Client: The target is a glutaredoxin-like domain (DUF836) from Prosthecochloris, and the binder is a small helical protein.
Target sequence: MRFVGRSELMRVTVYGKPGCHLCEEVMPVIERLRGEYGFVLEEIDVTRDAELQERYRYQIPVICVDGREAFRYRVDEQEFMRLLDEARR
Starting binder: NQIQKLKRKFYRRIKKIVKKIEKKNPTVPKKVAKAIEKLLKAGLFGEEIVKKLKKLKKKVPEDEKDIIDDVIIYIRAEVQEFRRELLKILRQ

Folding the sequences together gives this model.
């Protein structure tokens, strides 16, 4: 049985790969916002799946909020907070 | 004027990224740095540089391909920022 907190927790997904410098640069902001907002963080290594690699190899990191792409390459912290506030409603 | 200033800013940022990578990886980034500089002198920008870097990737050893991927990602990040800033200028 899969158990997921229903409406209480947002999910933030980061598509990236080990050794990607922009991927490493966004993580401190994402982790800090995770501490503030309490969302579930999912990190996906695109090199482990041929379809993901074809889609994302040259276009990472991609950051999604509840399955919708919010940012690509870099994040804007204030816009990210606005999106998280909006998603919590 | 504003658009030319923006173009010079993005060329400068791309050159800075290449120098940063070259400093940390002296042997591989020199090939990449030379290719990018040649393309910039020819007036190429954005995806044209990416296309040439993908061709270069085919000719380098496997352990150098990840460095080229990272450079491609940086260039695309800068093109996205350039387009965002250009829209701000055009809307004013």
């Amino acid at each position: 049985m899969r158990f997921v907190g229903r409406s209480e927790l947002m999910r933030v997904t980061v598509y990236g790969k080990p050794g990607c410098h922009l991927c490493e640069e966004v993580m401190p902001v994402i982790e800090r916002l995770r501490g503030e907002y309490g969302f579930v963080l999912e990190e996906i290594d695109v090199t482990r799946d041929a379809e993901l690699q074809e889609r994302y190899r040259y276009q990472i990191p991609v950051i999604c909020v509840d399955g919708r792409e919010a940012f690509r390459y870099r994040v804007d912290e204030q816009e990210f907070m606005r999106l998280l506030d909006e998603a919590r409603r | 004027n504003q658009i030319q200033k923006l173009k010079r800013k993005f060329y400068r940022r791309i050159k800075k990224i290449v120098k940063k990578i070259e400093k940390k990886n002296p042997t591989v980034p020199k090939k990449v740095a030379k290719a990018i500089e040649k393309l910039l002198k020819a007036g190429l920008f954005g995806e044209e540089i990416v296309k040439k870097l993908k061709k270069l990737k085919k000719k380098v050893p496997e352990d150098e391909k990840d460095i080229i991927d990272d450079v491609i990602i940086y260039i695309r990040a800068e093109v996205q920022e350039f387009r965002r800033e250009l829209l701000k200028i055009l809307r004013q």
Every structure and binding outcome discussed here is computed, not measured, so experiments could disagree. Take Tyr74→Phe first. Tyr74 is on the binder's helix 4, packing on the target's His21 and Leu22 and hydrogen-bonding to its Glu25. Is this mutant a worse binder than the starting design?

Consultant: No, it is predicted to bind about the same, so Tyr74 stays. Phe74 still packs on His21 and Leu22 but loses the hydrogen bond to Glu25. The ring probably matters more here than the hydroxyl.

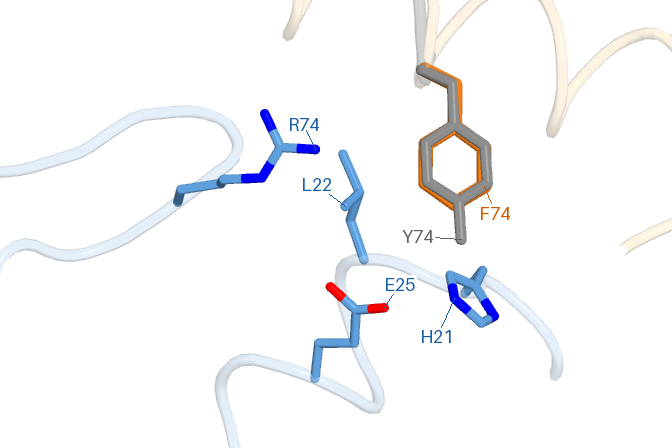
Close-up of Tyr74→Phe, with the old side chain in gray, the new one in orange and the target's His21, Leu22, Glu25 and Arg74 in blue. Dashes in these pictures mark polar contacts in a single prediction; the discussion ignores those that don't recur across predictions.

Client: Now Asp70→Asn/Arg76→Met, both on helix 4. Asp70 packs on the target's His21 and hydrogen-bonds to its side chain and backbone. Arg76 packs on the target's Tyr58 and Tyr73 and hydrogen-bonds to the Tyr58 backbone. What happens to complex formation?

Consultant: It is predicted to be favoured, by a plain margin, and both swaps enter the working design. Asn70 hydrogen-bonds to the backbone of Gly19 and His21, while Met76 keeps only the Tyr73 packing. An uncharged amide may suit that backbone better than an acid, but the swaps came together, so neither can take the credit yet.

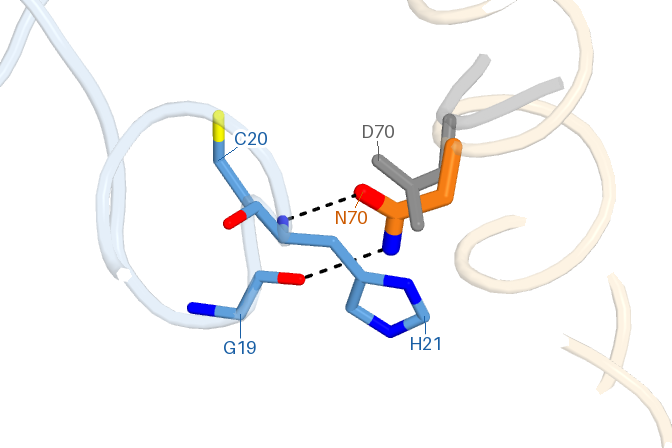
Close-up of Asp70→Asn, with the target's Gly19, Cys20 and His21.

Client: Asn70→Arg changes that same position, where Asn70 now holds the Gly19 and His21 backbone and packs on His21. Which way does affinity move?

Consultant: Sharply downward, by prediction, so Asn70 stays. Arg70 has only a marginal contact with Gly19, and nearby Tyr74 loses its hydrogen bond to Glu25. Arginine is probably too large for a spot that a compact amide fills.

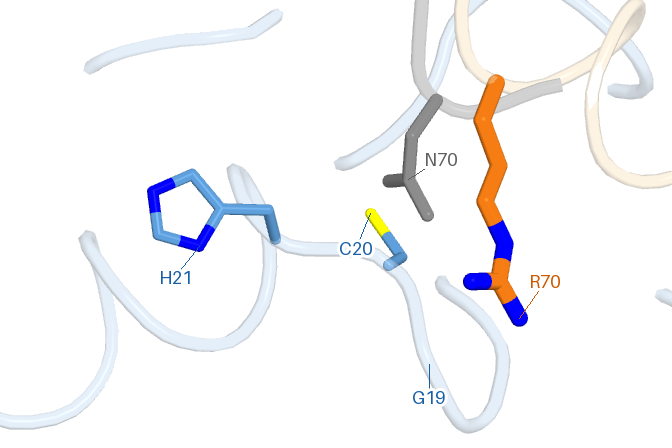
Close-up of Asn70→Arg, with the target's Gly19, Cys20 and His21.

Client: Next, Lys24→Glu/Ile72→Leu. Lys24, on helix 1, packs on the target's His21; Ile72, on helix 4, packs on its Tyr58. Does this mutant bind worse than the working design?

Consultant: Yes, much worse, according to the predictions, and both swaps are dropped. Glu24 packs on His21 and hydrogen-bonds to it, and Leu72 still packs on Tyr58, but Asn70 loses its His21 contacts. One possible reason is that the new acid sits near the target's own Glu24 and Glu25. The pair doesn't show which swap does the harm.

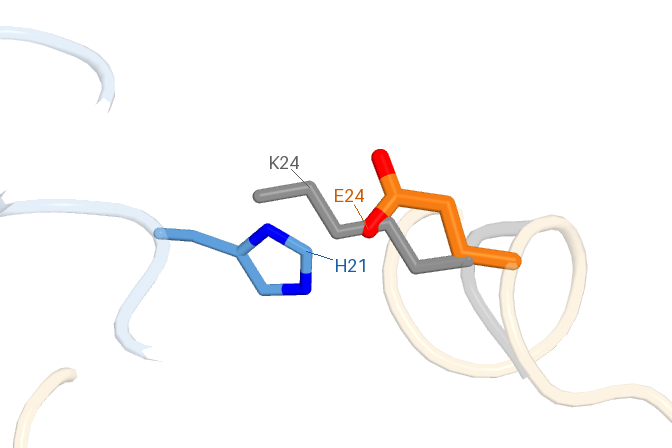
Close-up of Lys24→Glu, the old binder laid onto the new pose, with the target's His21.

Client: Gln80→Tyr is further along helix 4. Gln80 hydrogen-bonds to the backbone of the target's Arg72 and packs on Tyr73. What is the effect on complex formation?

Consultant: The model expects it to be favoured, again plainly, so Tyr80 joins the working design. The backbone hydrogen bond goes, and Tyr80 packs on both Arg72 and Tyr73. A broad aromatic ring probably covers this patch better than an amide.

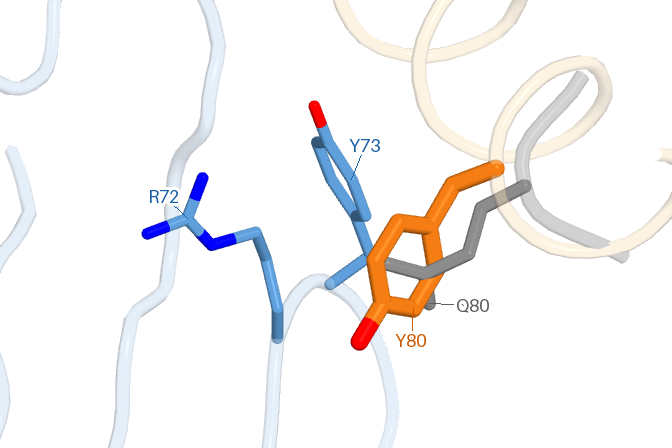
Close-up of Gln80→Tyr, with the target's Arg72 and Tyr73.

Client: Arg13→Glu/Tyr80→Ser tests that position again. Arg13, on helix 1, sits near the target's Arg74, like charge beside like; Tyr80 packs on Arg72 and Tyr73. Where does affinity go?

Consultant: Nowhere, by prediction, and the working design keeps Arg13 and Tyr80. Glu13 makes no steady contact, and Ser80 packs only on Tyr73. Removing the like charge may offset the lost ring, but the pair can't show that.

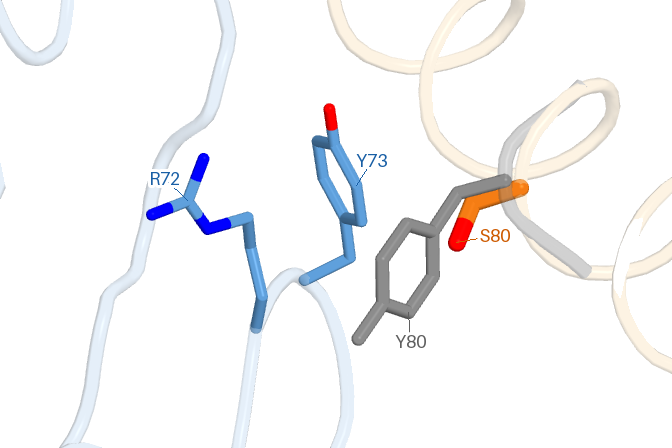
Close-up of Tyr80→Ser, with the target's Arg72 and Tyr73.

Client: Asn70→Asp restores the original acid on its own. Asn70 now hydrogen-bonds to the His21 side chain as well as to the Gly19 and His21 backbone. Is the mutant a worse binder?

Consultant: Yes, plainly worse, the predictions say, so Asn70 stays. Asp70 keeps the His21 backbone bond and the packing but loses Gly19 and the His21 side-chain bond. This swap stands alone, so it supports the amide over the acid in this design.

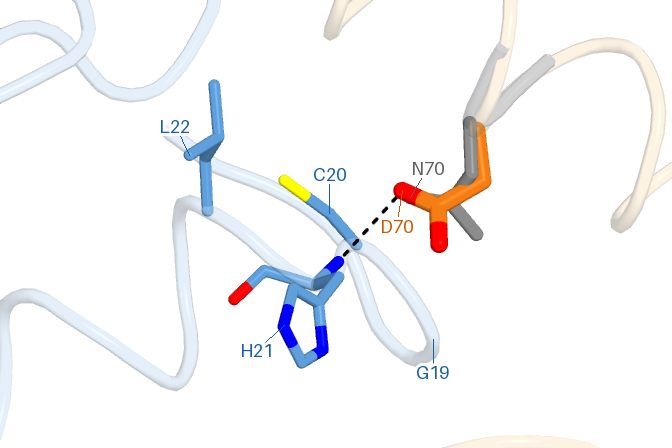
Close-up of Asn70→Asp, with the target's Gly19, Cys20, His21 and Leu22.

Client: Tyr74→Asn puts an amide on helix 4 where the ring packs on His21 and Leu22 and hydrogen-bonds to His21 and Glu25. What does that do to complex formation?

Consultant: It is predicted to be strongly disfavoured, and Tyr74 stays. Asn74 touches only Leu22, and Lys24 loses its contacts with His21 and the target's Glu24. With Phe costing nothing and Asn so much, the aromatic ring looks like the feature to keep.

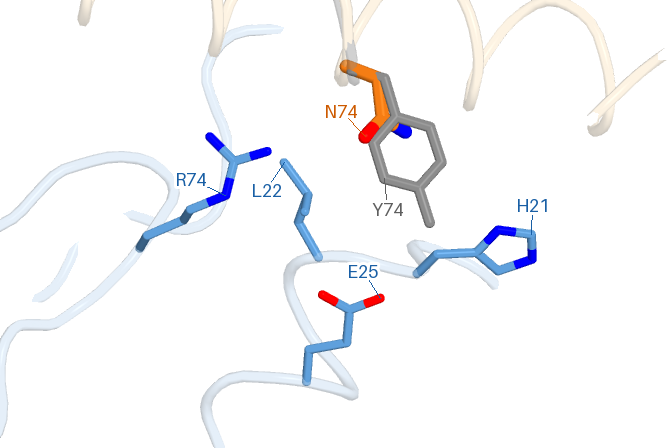
Close-up of Tyr74→Asn, with the target's His21, Leu22, Glu25 and Arg74.

Client: Lys24→Leu, on helix 1, replaces a lysine that packs on His21 and forms a salt bridge with the target's Glu24. Which direction does affinity move?

Consultant: Downward, plainly, in the model, so Lys24 stays. Leu24 has no steady contact with the target. A neutral side chain can't pair with Glu24, which is probably part of the cost.

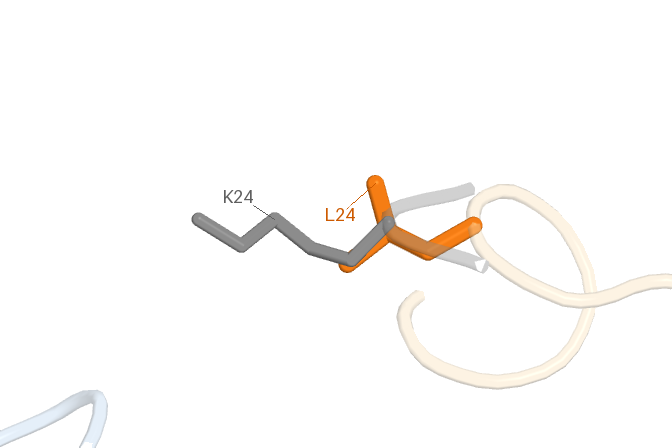
Close-up of Lys24→Leu, the old binder laid onto the new pose, with no target residue close enough to be drawn.

Client: Asp69→Trp is on helix 4. Asp69 forms a salt bridge with the target's Lys17 and packs on Tyr58. Does the mutant bind worse than the working design?

Consultant: Yes, it is expected to bind plainly worse, and Asp69 stays. Trp69 actually touches more: Lys17, Cys20, Tyr58 and Ile60, plus a hydrogen bond to the backbone of the target's Arg57. The likely cost is the lost charge pairing with Lys17, which the extra contact doesn't repay.

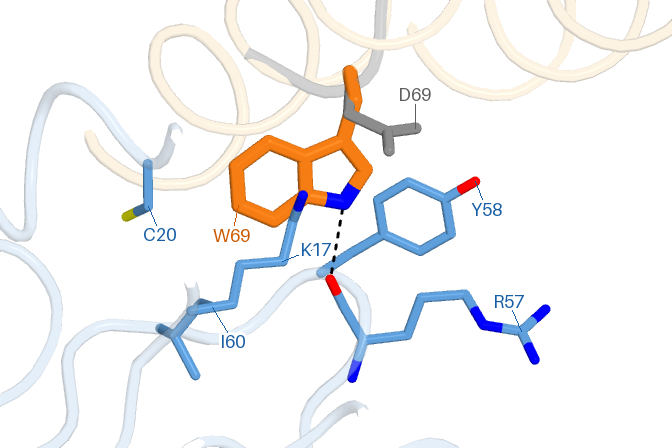
Close-up of Asp69→Trp, with the target's Lys17, Cys20, Arg57, Tyr58 and Ile60.

Client: Lys20→Arg/Ile72→Leu pairs helix 1 with helix 4. Lys20 sits near the target's Arg74, another like-charge pair, and Ile72 packs on Tyr58. What about complex formation?

Consultant: It is predicted to be unaffected, and the working design keeps Lys20 and Ile72. Arg20 gains a salt bridge with Glu25 but remains near Arg74, which may roughly cancel out. Leu72 still packs on Tyr58.

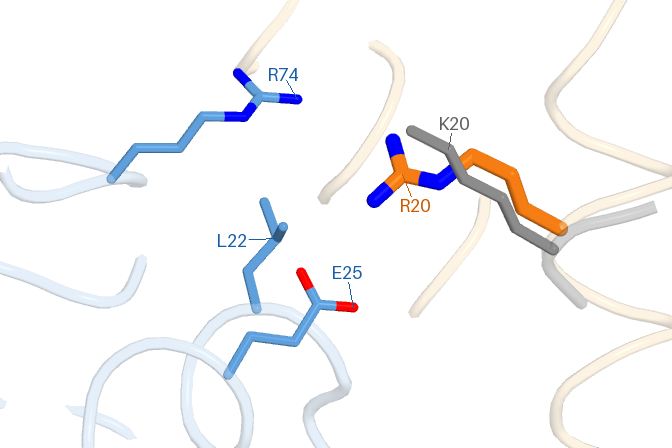
Close-up of Lys20→Arg, with the target's Leu22, Glu25 and Arg74.

Client: Ile72→Met changes that Tyr58-packing residue alone. Which way does affinity go?

Consultant: Downward, plainly, by prediction, so Ile72 stays. Met72 still packs on Tyr58, and the contacts don't explain the drop. Lys24 loses its salt bridge with Glu24, but so it did in the previous mutant, at no predicted cost.

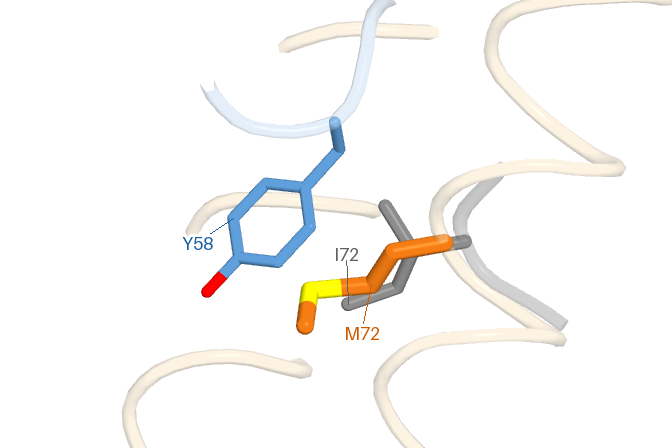
Close-up of Ile72→Met, with the target's Tyr58.

Client: Lys57→Ile/Tyr80→Asp joins helix 3 and helix 4. The binder's Lys57 hydrogen-bonds to Tyr58, and Tyr80 packs on Arg72 and Tyr73. Is this a worse binder?

Consultant: Yes, far worse, as modelled, and both swaps are dropped. Ile57 only grazes Arg57 and Tyr58, and Asp80 packs on Tyr73 alone. A polar contact and an aromatic one are both weakened, and their costs can't be separated.

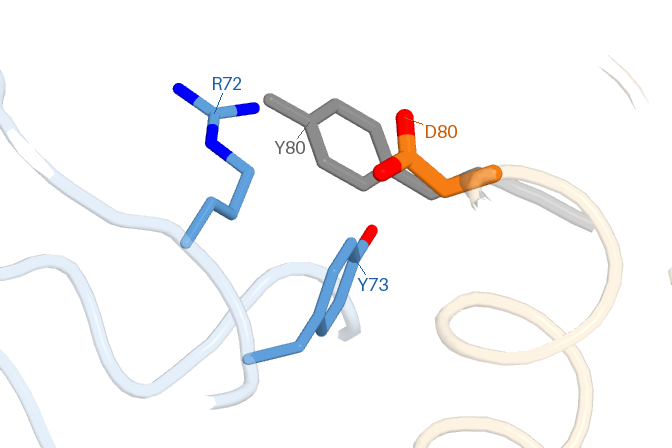
Close-up of Tyr80→Asp, with the target's Arg72 and Tyr73.

Client: Asp69→Glu keeps the acid on helix 4 but lengthens it. Asp69 pairs with Lys17 and packs on Tyr58. What happens to complex formation?

Consultant: The prediction is that it is strongly disfavoured, so Asp69 stays. Glu69 keeps both contacts, so they don't explain the result. Lys24 does lose its contacts with His21 and Glu24, and the longer side chain may shift the fit.

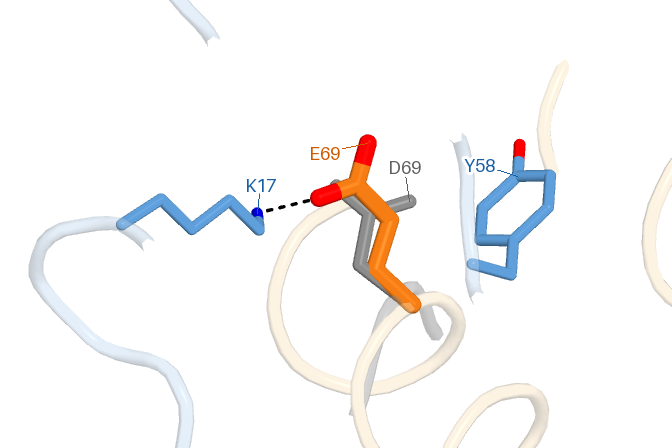
Close-up of Asp69→Glu, with the target's Lys17 and Tyr58.

Client: Arg13→Asn/Asn70→Asp again touches helices 1 and 4. Arg13 sits near Arg74, and Asn70 holds His21 and the Gly19 backbone. Where does affinity move?

Consultant: Far downward, according to the model, and neither swap is kept. Asn13 makes no steady contact. Asp70 keeps its His21 contacts but loses Gly19. The acid alone was already predicted to cost affinity; whether Asn13 adds to that is unclear.

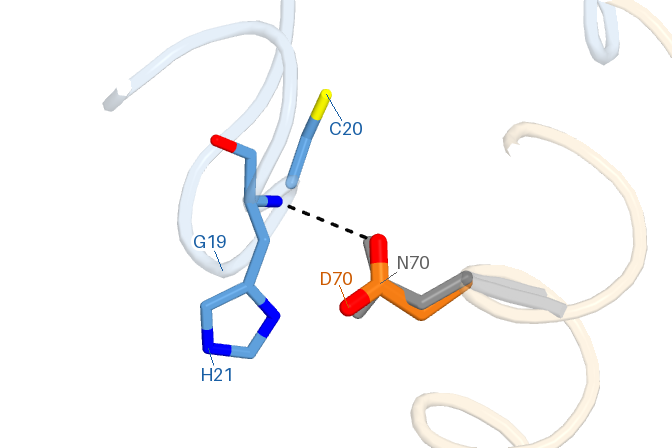
Close-up of Asn70→Asp in the mutant that also carries Arg13→Asn, with the target's Gly19, Cys20 and His21.

Client: Glu78→Trp, on helix 4, replaces an acid that forms a salt bridge with the target's Arg74. Does it bind worse than the working design?

Consultant: Yes, much worse, by prediction, so Glu78 stays. Trp78 finds no steady contact, and the loss of the charge pairing with Arg74 is the likely reason.

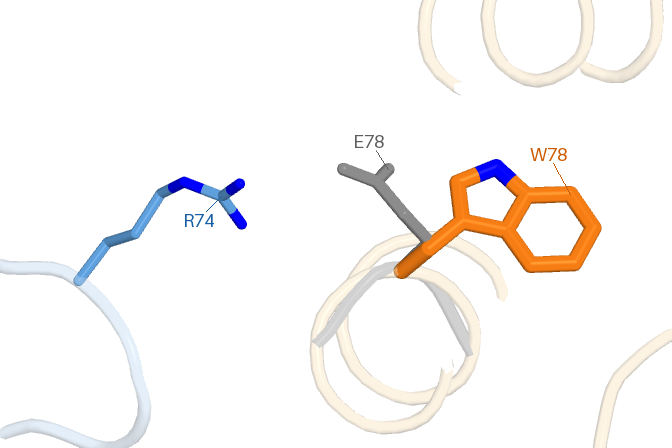
Close-up of Glu78→Trp, with the target's Arg74.

Client: Which design is the overall best, then?

Consultant: The starting binder with Asp70→Asn, Arg76→Met and Gln80→Tyr, predicted to bind far better than it did at the start.
Final binder: NQIQKLKRKFYRRIKKIVKKIEKKNPTVPKKVAKAIEKLLKAGLFGEEIVKKLKKLKKKVPEDEKDIIDNVIIYIMAEVYEFRRELLKILRQ

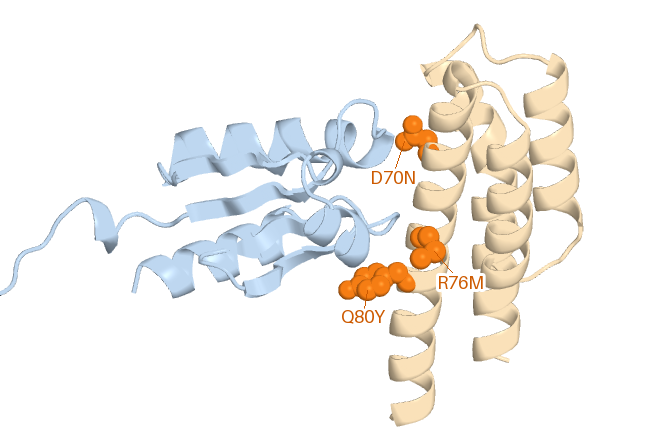
The whole final complex, target in pale blue and binder in pale orange, with the side chains that differ from the start as orange spheres.

Client: What does this target want from a binder?

Consultant: The predictions favor a helix 4 that carries most of the interface, supported by helices 1 and 3. Position 70 wants a compact amide for His21 and the Gly19 backbone; Asp is weaker and Arg much weaker. Position 74 wants an aromatic ring against His21 and Leu22, with or without the hydroxyl. Position 69 wants Asp itself facing Lys17, since neither a longer acid nor a large ring replaces it. Position 78 wants an acid for Arg74, though only Trp was tried against it.

At position 80, Tyr beats Gln over Arg72 and Tyr73. Ser held level and Asp fell far behind, but each came with another swap, so the need for a ring is less certain. Position 72 favors Ile against Tyr58; Leu looks tolerable, Met does not. On helix 1, Lys24 suits the acidic Glu24, and Leu there is costly. Met76 arrived with Asn70 and was never tested alone, and Lys57 was changed only alongside Tyr80, so both remain open questions.

The things to avoid are a bulky charged side chain at 70, loss of the ring at 74, and giving up the acids that face Lys17 and Arg74, even for a larger surface.